Substitutions in a nanobody against a Halomicroarcula DUF7344 protein

The target was a DUF7344 domain-containing protein from Halomicroarcula.

Target sequence: MAAQRSEPGPDELPERVVSDFLSADTCRVALSILDERGEPMVVEDLATAVVAARDDVAASDVTDGDRAAVCEELYDEHIPKLTATGVLSYDSMLGTVTLLRRGLVGRGRA

Starting nanobody, numbered sequentially along the chain: QVQLQESGGGSVQAGGSLKLSCAASGRIFKIFLFGWFRQAPGQDREFVATINSNGRTKYADSVKGRFTISRDNAKNTGYLQMNSLKPEDTAVYYCAALVRLRGPGGTVQRYWGQGTQVTVSS

All structures and binding outcomes here were predicted by computation, and none was measured.

The first mutant, Ser53Arg+Leu98Phe, greatly reduced predicted target engagement relative to the starting design, which served as the reference. Ser53 in CDR2 had hydrogen-bonded to target Glu39, and Leu98 in CDR3 had rested against target Pro40, Leu94 and Thr96. The mutant could not be placed reliably, and either larger side chain might have been responsible.

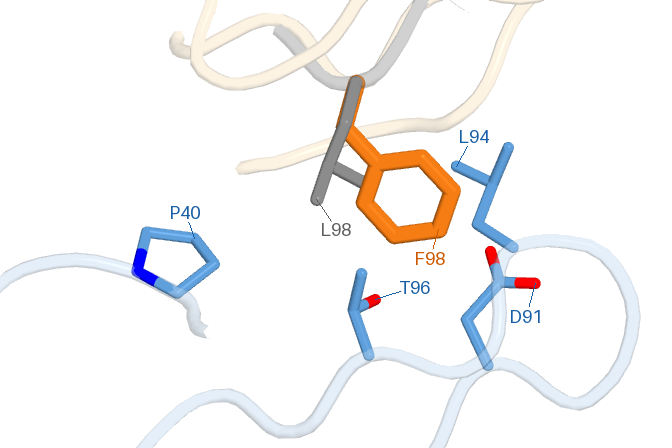
Leu98Phe overlaid on the earlier pose, with the old side chain gray, the new one orange, and target Pro40, Asp91, Leu94 and Thr96 blue. Here and below, any dashes link polar atoms that lie close in one sampled model; only those that persist from model to model count as bonds in the text.

For binding to the target, Ser53Tyr+Arg56Tyr was predicted to be detrimental. It put rings at two CDR2 positions facing acidic target residues, Glu39 for Ser53 and Asp45 for Arg56. No dependable pose emerged to show what either tyrosine did.

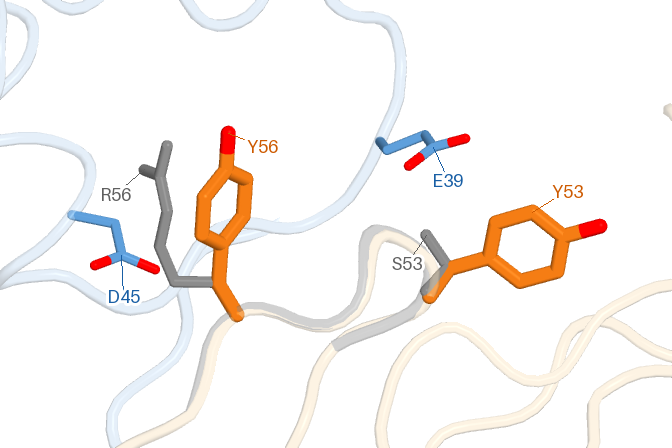
Ser53Tyr+Arg56Tyr overlaid on the earlier pose, beside target Glu39 and Asp45.

With Leu33Trp, predicted binding deteriorated sharply versus the reference. This CDR1 leucine had lain against target Leu94. The mutant's placement was uncertain, but an indole may simply have been too large for the space.

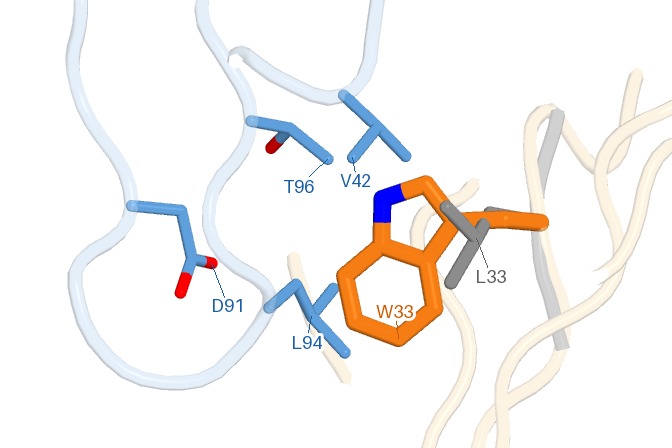
Leu33Trp superposed on the earlier pose, with target Val42, Asp91, Leu94 and Thr96.

The effect of Leu98Ile on modelled engagement was a large reduction. Leucine had touched target Pro40, Leu94 and Thr96, whereas its isomer gave no convincing complex. Since the two differ in where they branch, shape probably mattered here beyond hydrophobicity.

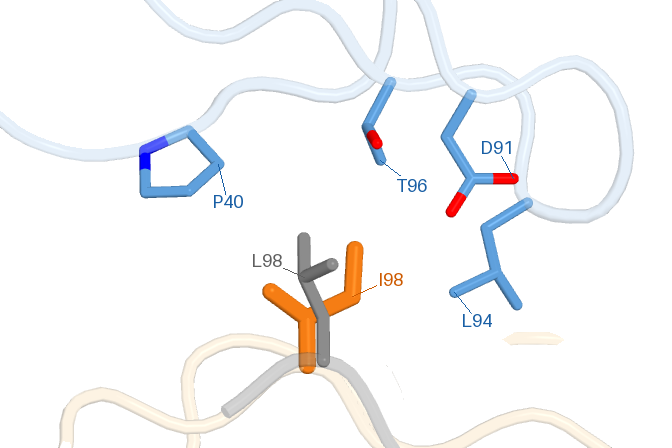
Leu98Ile among target Pro40, Asp91, Leu94 and Thr96.

Arg56Met+Leu98Val was strongly detrimental to computed binding. It removed a positive charge near target Asp45 and put a shorter, beta-branched residue at binder position 98. The binding mode was unresolved; the result echoed the isoleucine mutant, though methionine could have contributed.

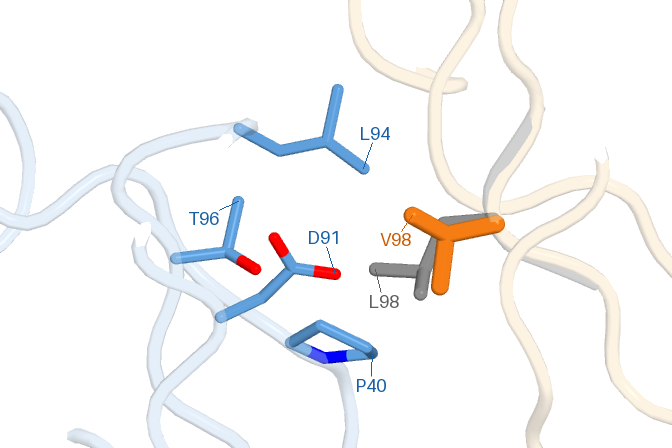
Leu98Val overlaid on the earlier pose, with target Pro40, Asp91, Leu94 and Thr96.

With Arg110Val, predicted binding fell far below the reference. This CDR3 arginine had formed a salt bridge with target Asp91 while lying along target Met93 and Leu94. Valine offers neither the charge nor the reach, which may be why no reliable pose was found.

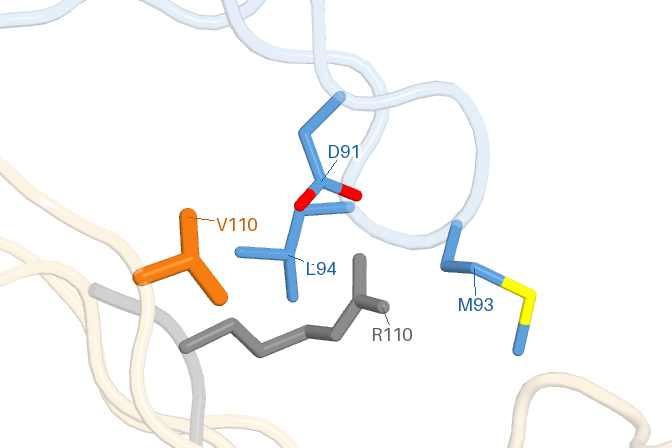
Arg110Val beside target Asp91, Met93 and Leu94.

Leu33Ile improved modelled engagement relative to the reference. The side chain's contact moved from target Leu94 to Thr96, on a strand. Branching near the backbone may have suited this surface without adding bulk, as tryptophan had. This mutant became the reference.

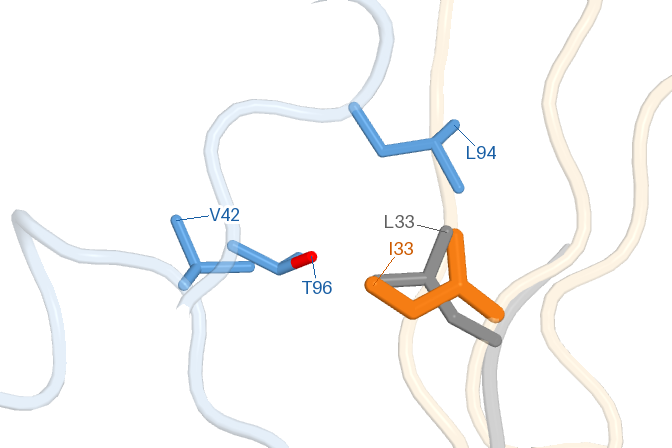
Leu33Ile with target Val42, Leu94 and Thr96.

For binding, Phe32Leu+Arg56Lys was predicted to be highly detrimental. Phe32 in CDR1 had covered target Glu39 and Pro40, but leucine reached only the proline. Lysine kept the salt bridge to target Asp45 that Arg56 made in this reference. Elsewhere, binder Ser53 regained its hydrogen bond to target Glu39, while binder Asn52, Lys58 and Leu98 lost their respective contacts with target Asp45, Glu44 and Thr96. The interface seemed to have shifted, and neither substitution could be singled out.

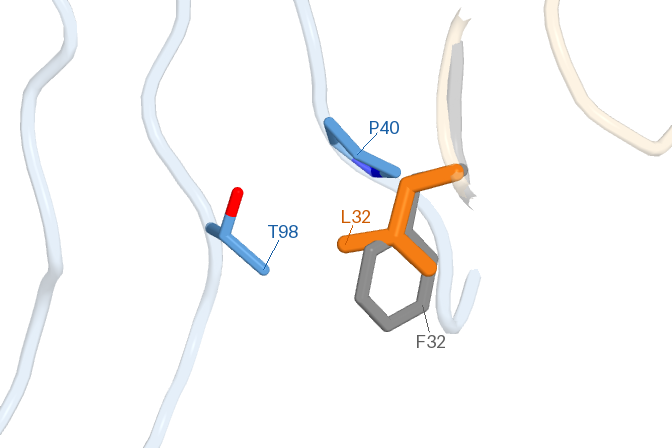
Phe32Leu near target Pro40 and Thr98, with the earlier binder superposed on the new pose.

With Arg100Met, computed binding deteriorated. Arg100 in CDR3 had donated a hydrogen bond to the backbone of target Gly38. The methionine side chain has no such donor and found no lasting contact.

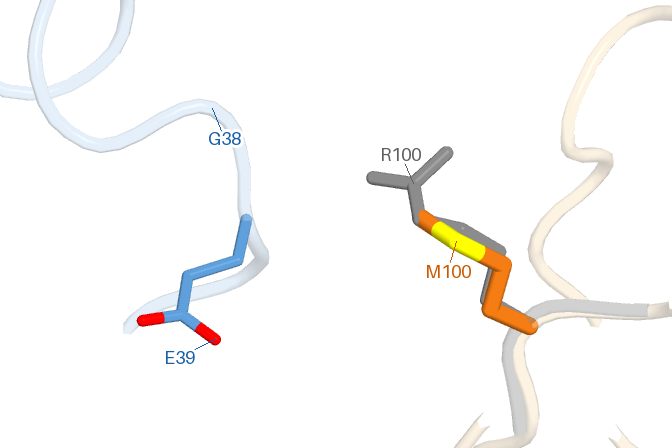
Arg100Met beside target Gly38 and Glu39.

The predicted effect of Phe29Ser+Lys58Arg was improved engagement. Position 29 in CDR1 made no persistent target contact with either residue. In CDR2, Lys58 had paired with target Glu44, whereas arginine bridged both Glu44 and Asp45 on the target helix and leaned on target Val42. The broader guanidinium group was the likelier explanation, although it was not tested alone. Both substitutions were carried forward.

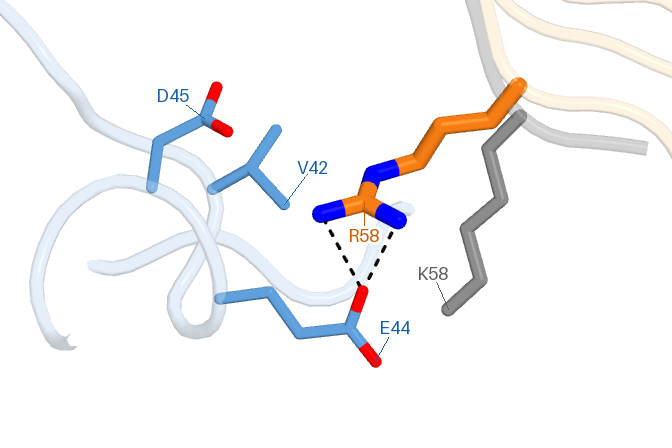
Lys58Arg with target Val42, Glu44 and Asp45.

For binding to the target, Asn52Asp+Val108Trp was predicted to be beneficial. Val108 in CDR3 had touched only target Thr98, and tryptophan extended onto target Glu39 and Pro40 as well. In CDR2, Asp52 replaced a hydrogen bond to target Asp45 with a close approach of like charges, so the indole's added coverage may have outweighed an electrostatic cost. Binder Phe32, Ile33 and framework Arg45 picked up target Met41, Leu94 and Met93 respectively, while binder Leu98 and Arg100 let go of target Leu94 and Gly38. The pair joined the reference.

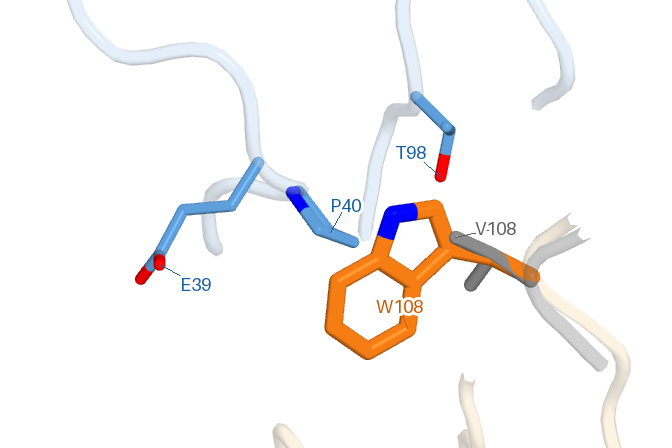
Val108Trp with target Glu39, Pro40 and Thr98.

With Phe32Tyr+Arg58Lys, modelled binding deteriorated steeply. Tyr32 stayed on target Pro40 and Met41 and hydrogen-bonded to the proline's backbone, but lost target Glu39. Arg58 had lain against target Val42 and Glu44 and paired with Asp45; lysine made only a salt bridge to Glu44. This fitted a preference for arginine, though the tyrosine might also have been costly.

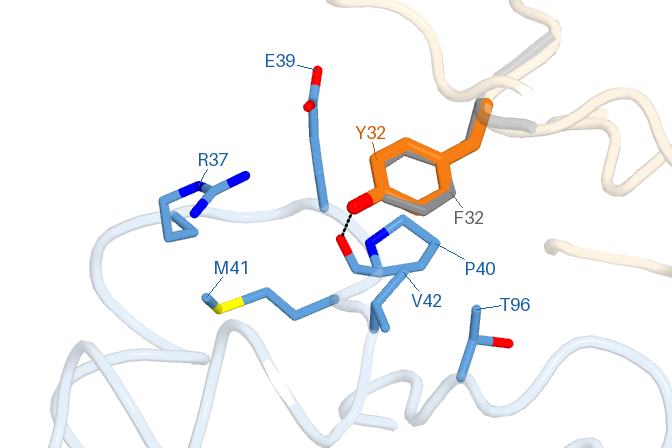
Phe32Tyr among target residues including Glu39, Pro40 and Met41.

Gly35Leu greatly reduced predicted engagement. This CDR1 glycine had only grazed target Leu94, and with leucine the nanobody had no well-defined position on the target. There may have been no room for a large side chain.

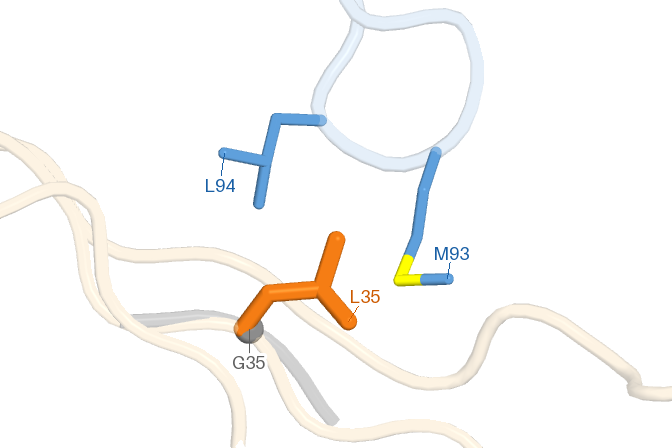
Gly35Leu near target Met93 and Leu94.

Arg56Tyr+Leu98Gly was computed to be very detrimental to binding. Tyr56 still touched target Asp45 but could not form the salt bridge. Gly98 gave up leucine's contact with target Pro40 and merely brushed target Leu94, and binder Arg45 came away from target Met93. Lost charge pairing and lost hydrophobic contact could both have counted.

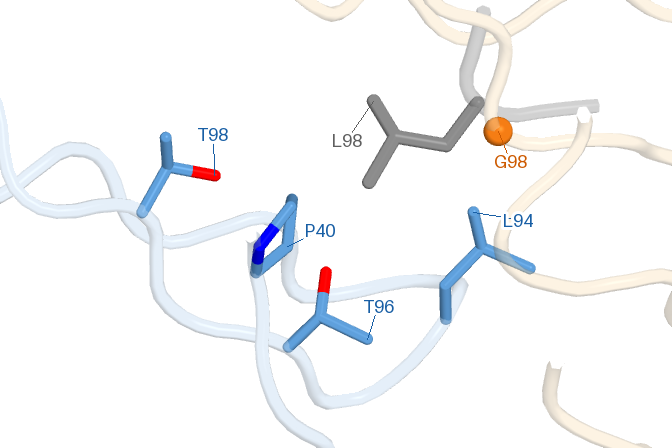
Leu98Gly with target Pro40, Leu94, Thr96 and Thr98.

With Ile33Leu+Trp108Tyr, predicted binding declined versus the reference. Both isomers at position 33 touched target Leu94, but Tyr108 kept only target Pro40, losing Glu39 and Thr98. Binder Leu98 regained target Leu94, while binder Phe32 lost target Met41. The smaller ring was a plausible cause, yet leucine at 33 had already fared worse than isoleucine on its own.

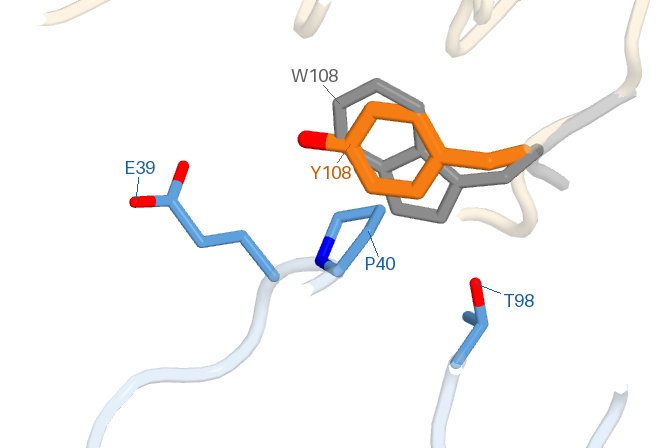
Trp108Tyr beside target Glu39, Pro40 and Thr98.

Arg58Asn reduced modelled engagement by a wide margin. The short, neutral amide kept none of arginine's contacts with target Val42, Glu44 and Asp45. Binder Ile33 gained target Thr96, and binder Arg45 lost target Met93. As a single substitution, this was the clearest suggestion that position 58 needed reach and positive charge.

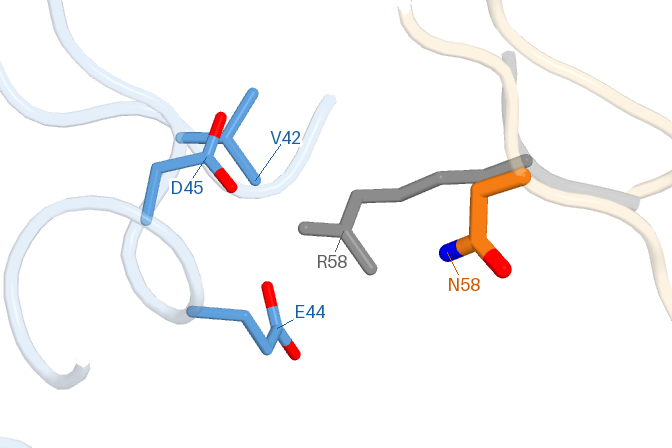
Arg58Asn with target Val42, Glu44 and Asp45.

The best design overall carried Phe29Ser+Leu33Ile+Asn52Asp+Lys58Arg+Val108Trp. It was predicted to bind far better than the starting nanobody, with a confidently modelled interface.

Final sequence: QVQLQESGGGSVQAGGSLKLSCAASGRISKIFIFGWFRQAPGQDREFVATIDSNGRTRYADSVKGRFTISRDNAKNTGYLQMNSLKPEDTAVYYCAALVRLRGPGGTWQRYWGQGTQVTVSS

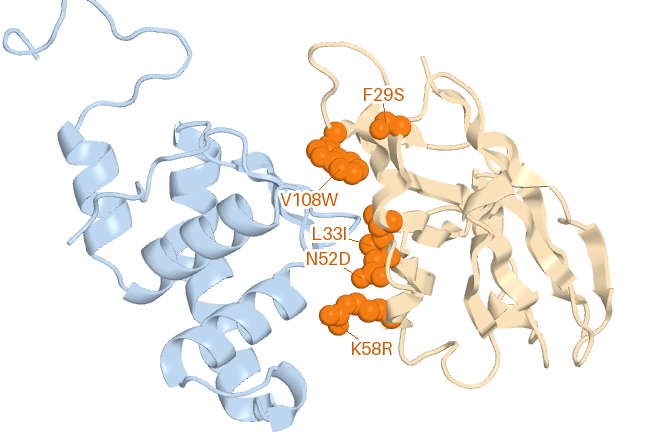
The whole final complex, with the target pale blue, the binder pale orange and side chains that differ from the start as orange spheres.

Taken together, the predictions favored a binder that covered two target loops with nonpolar surface and met the surrounding carboxylates with positive charge. On the target's Glu39 to Met41 loop, that meant the binder's aromatic Phe32 and Trp108, leucine at 98, and Lys30 paired with target Glu39. Target Met93 and Leu94 were met by binder Ile33 and framework Phe37, Arg45 and Trp112, although these framework residues and Lys30 were never varied. Long cationic side chains were favored at binder positions 56 and 58, opposite the target's acidic helix, and at 110, opposite target Asp91, with the firmest evidence for arginine at 58 and 110. Binder Ser29 and Asp52 arrived only alongside other substitutions, so their own value remained unknown.

The predictions disfavored tryptophan at binder position 33, leucine in place of Gly35, and the neutral replacements tried for Arg58, Arg100 and Arg110. Every mutant that altered binder Phe32 or Leu98 also fared much worse, though only Leu98Ile was tested alone. Even conservative exchanges depended on the site: the models preferred isoleucine to leucine at 33, and leucine to isoleucine at 98.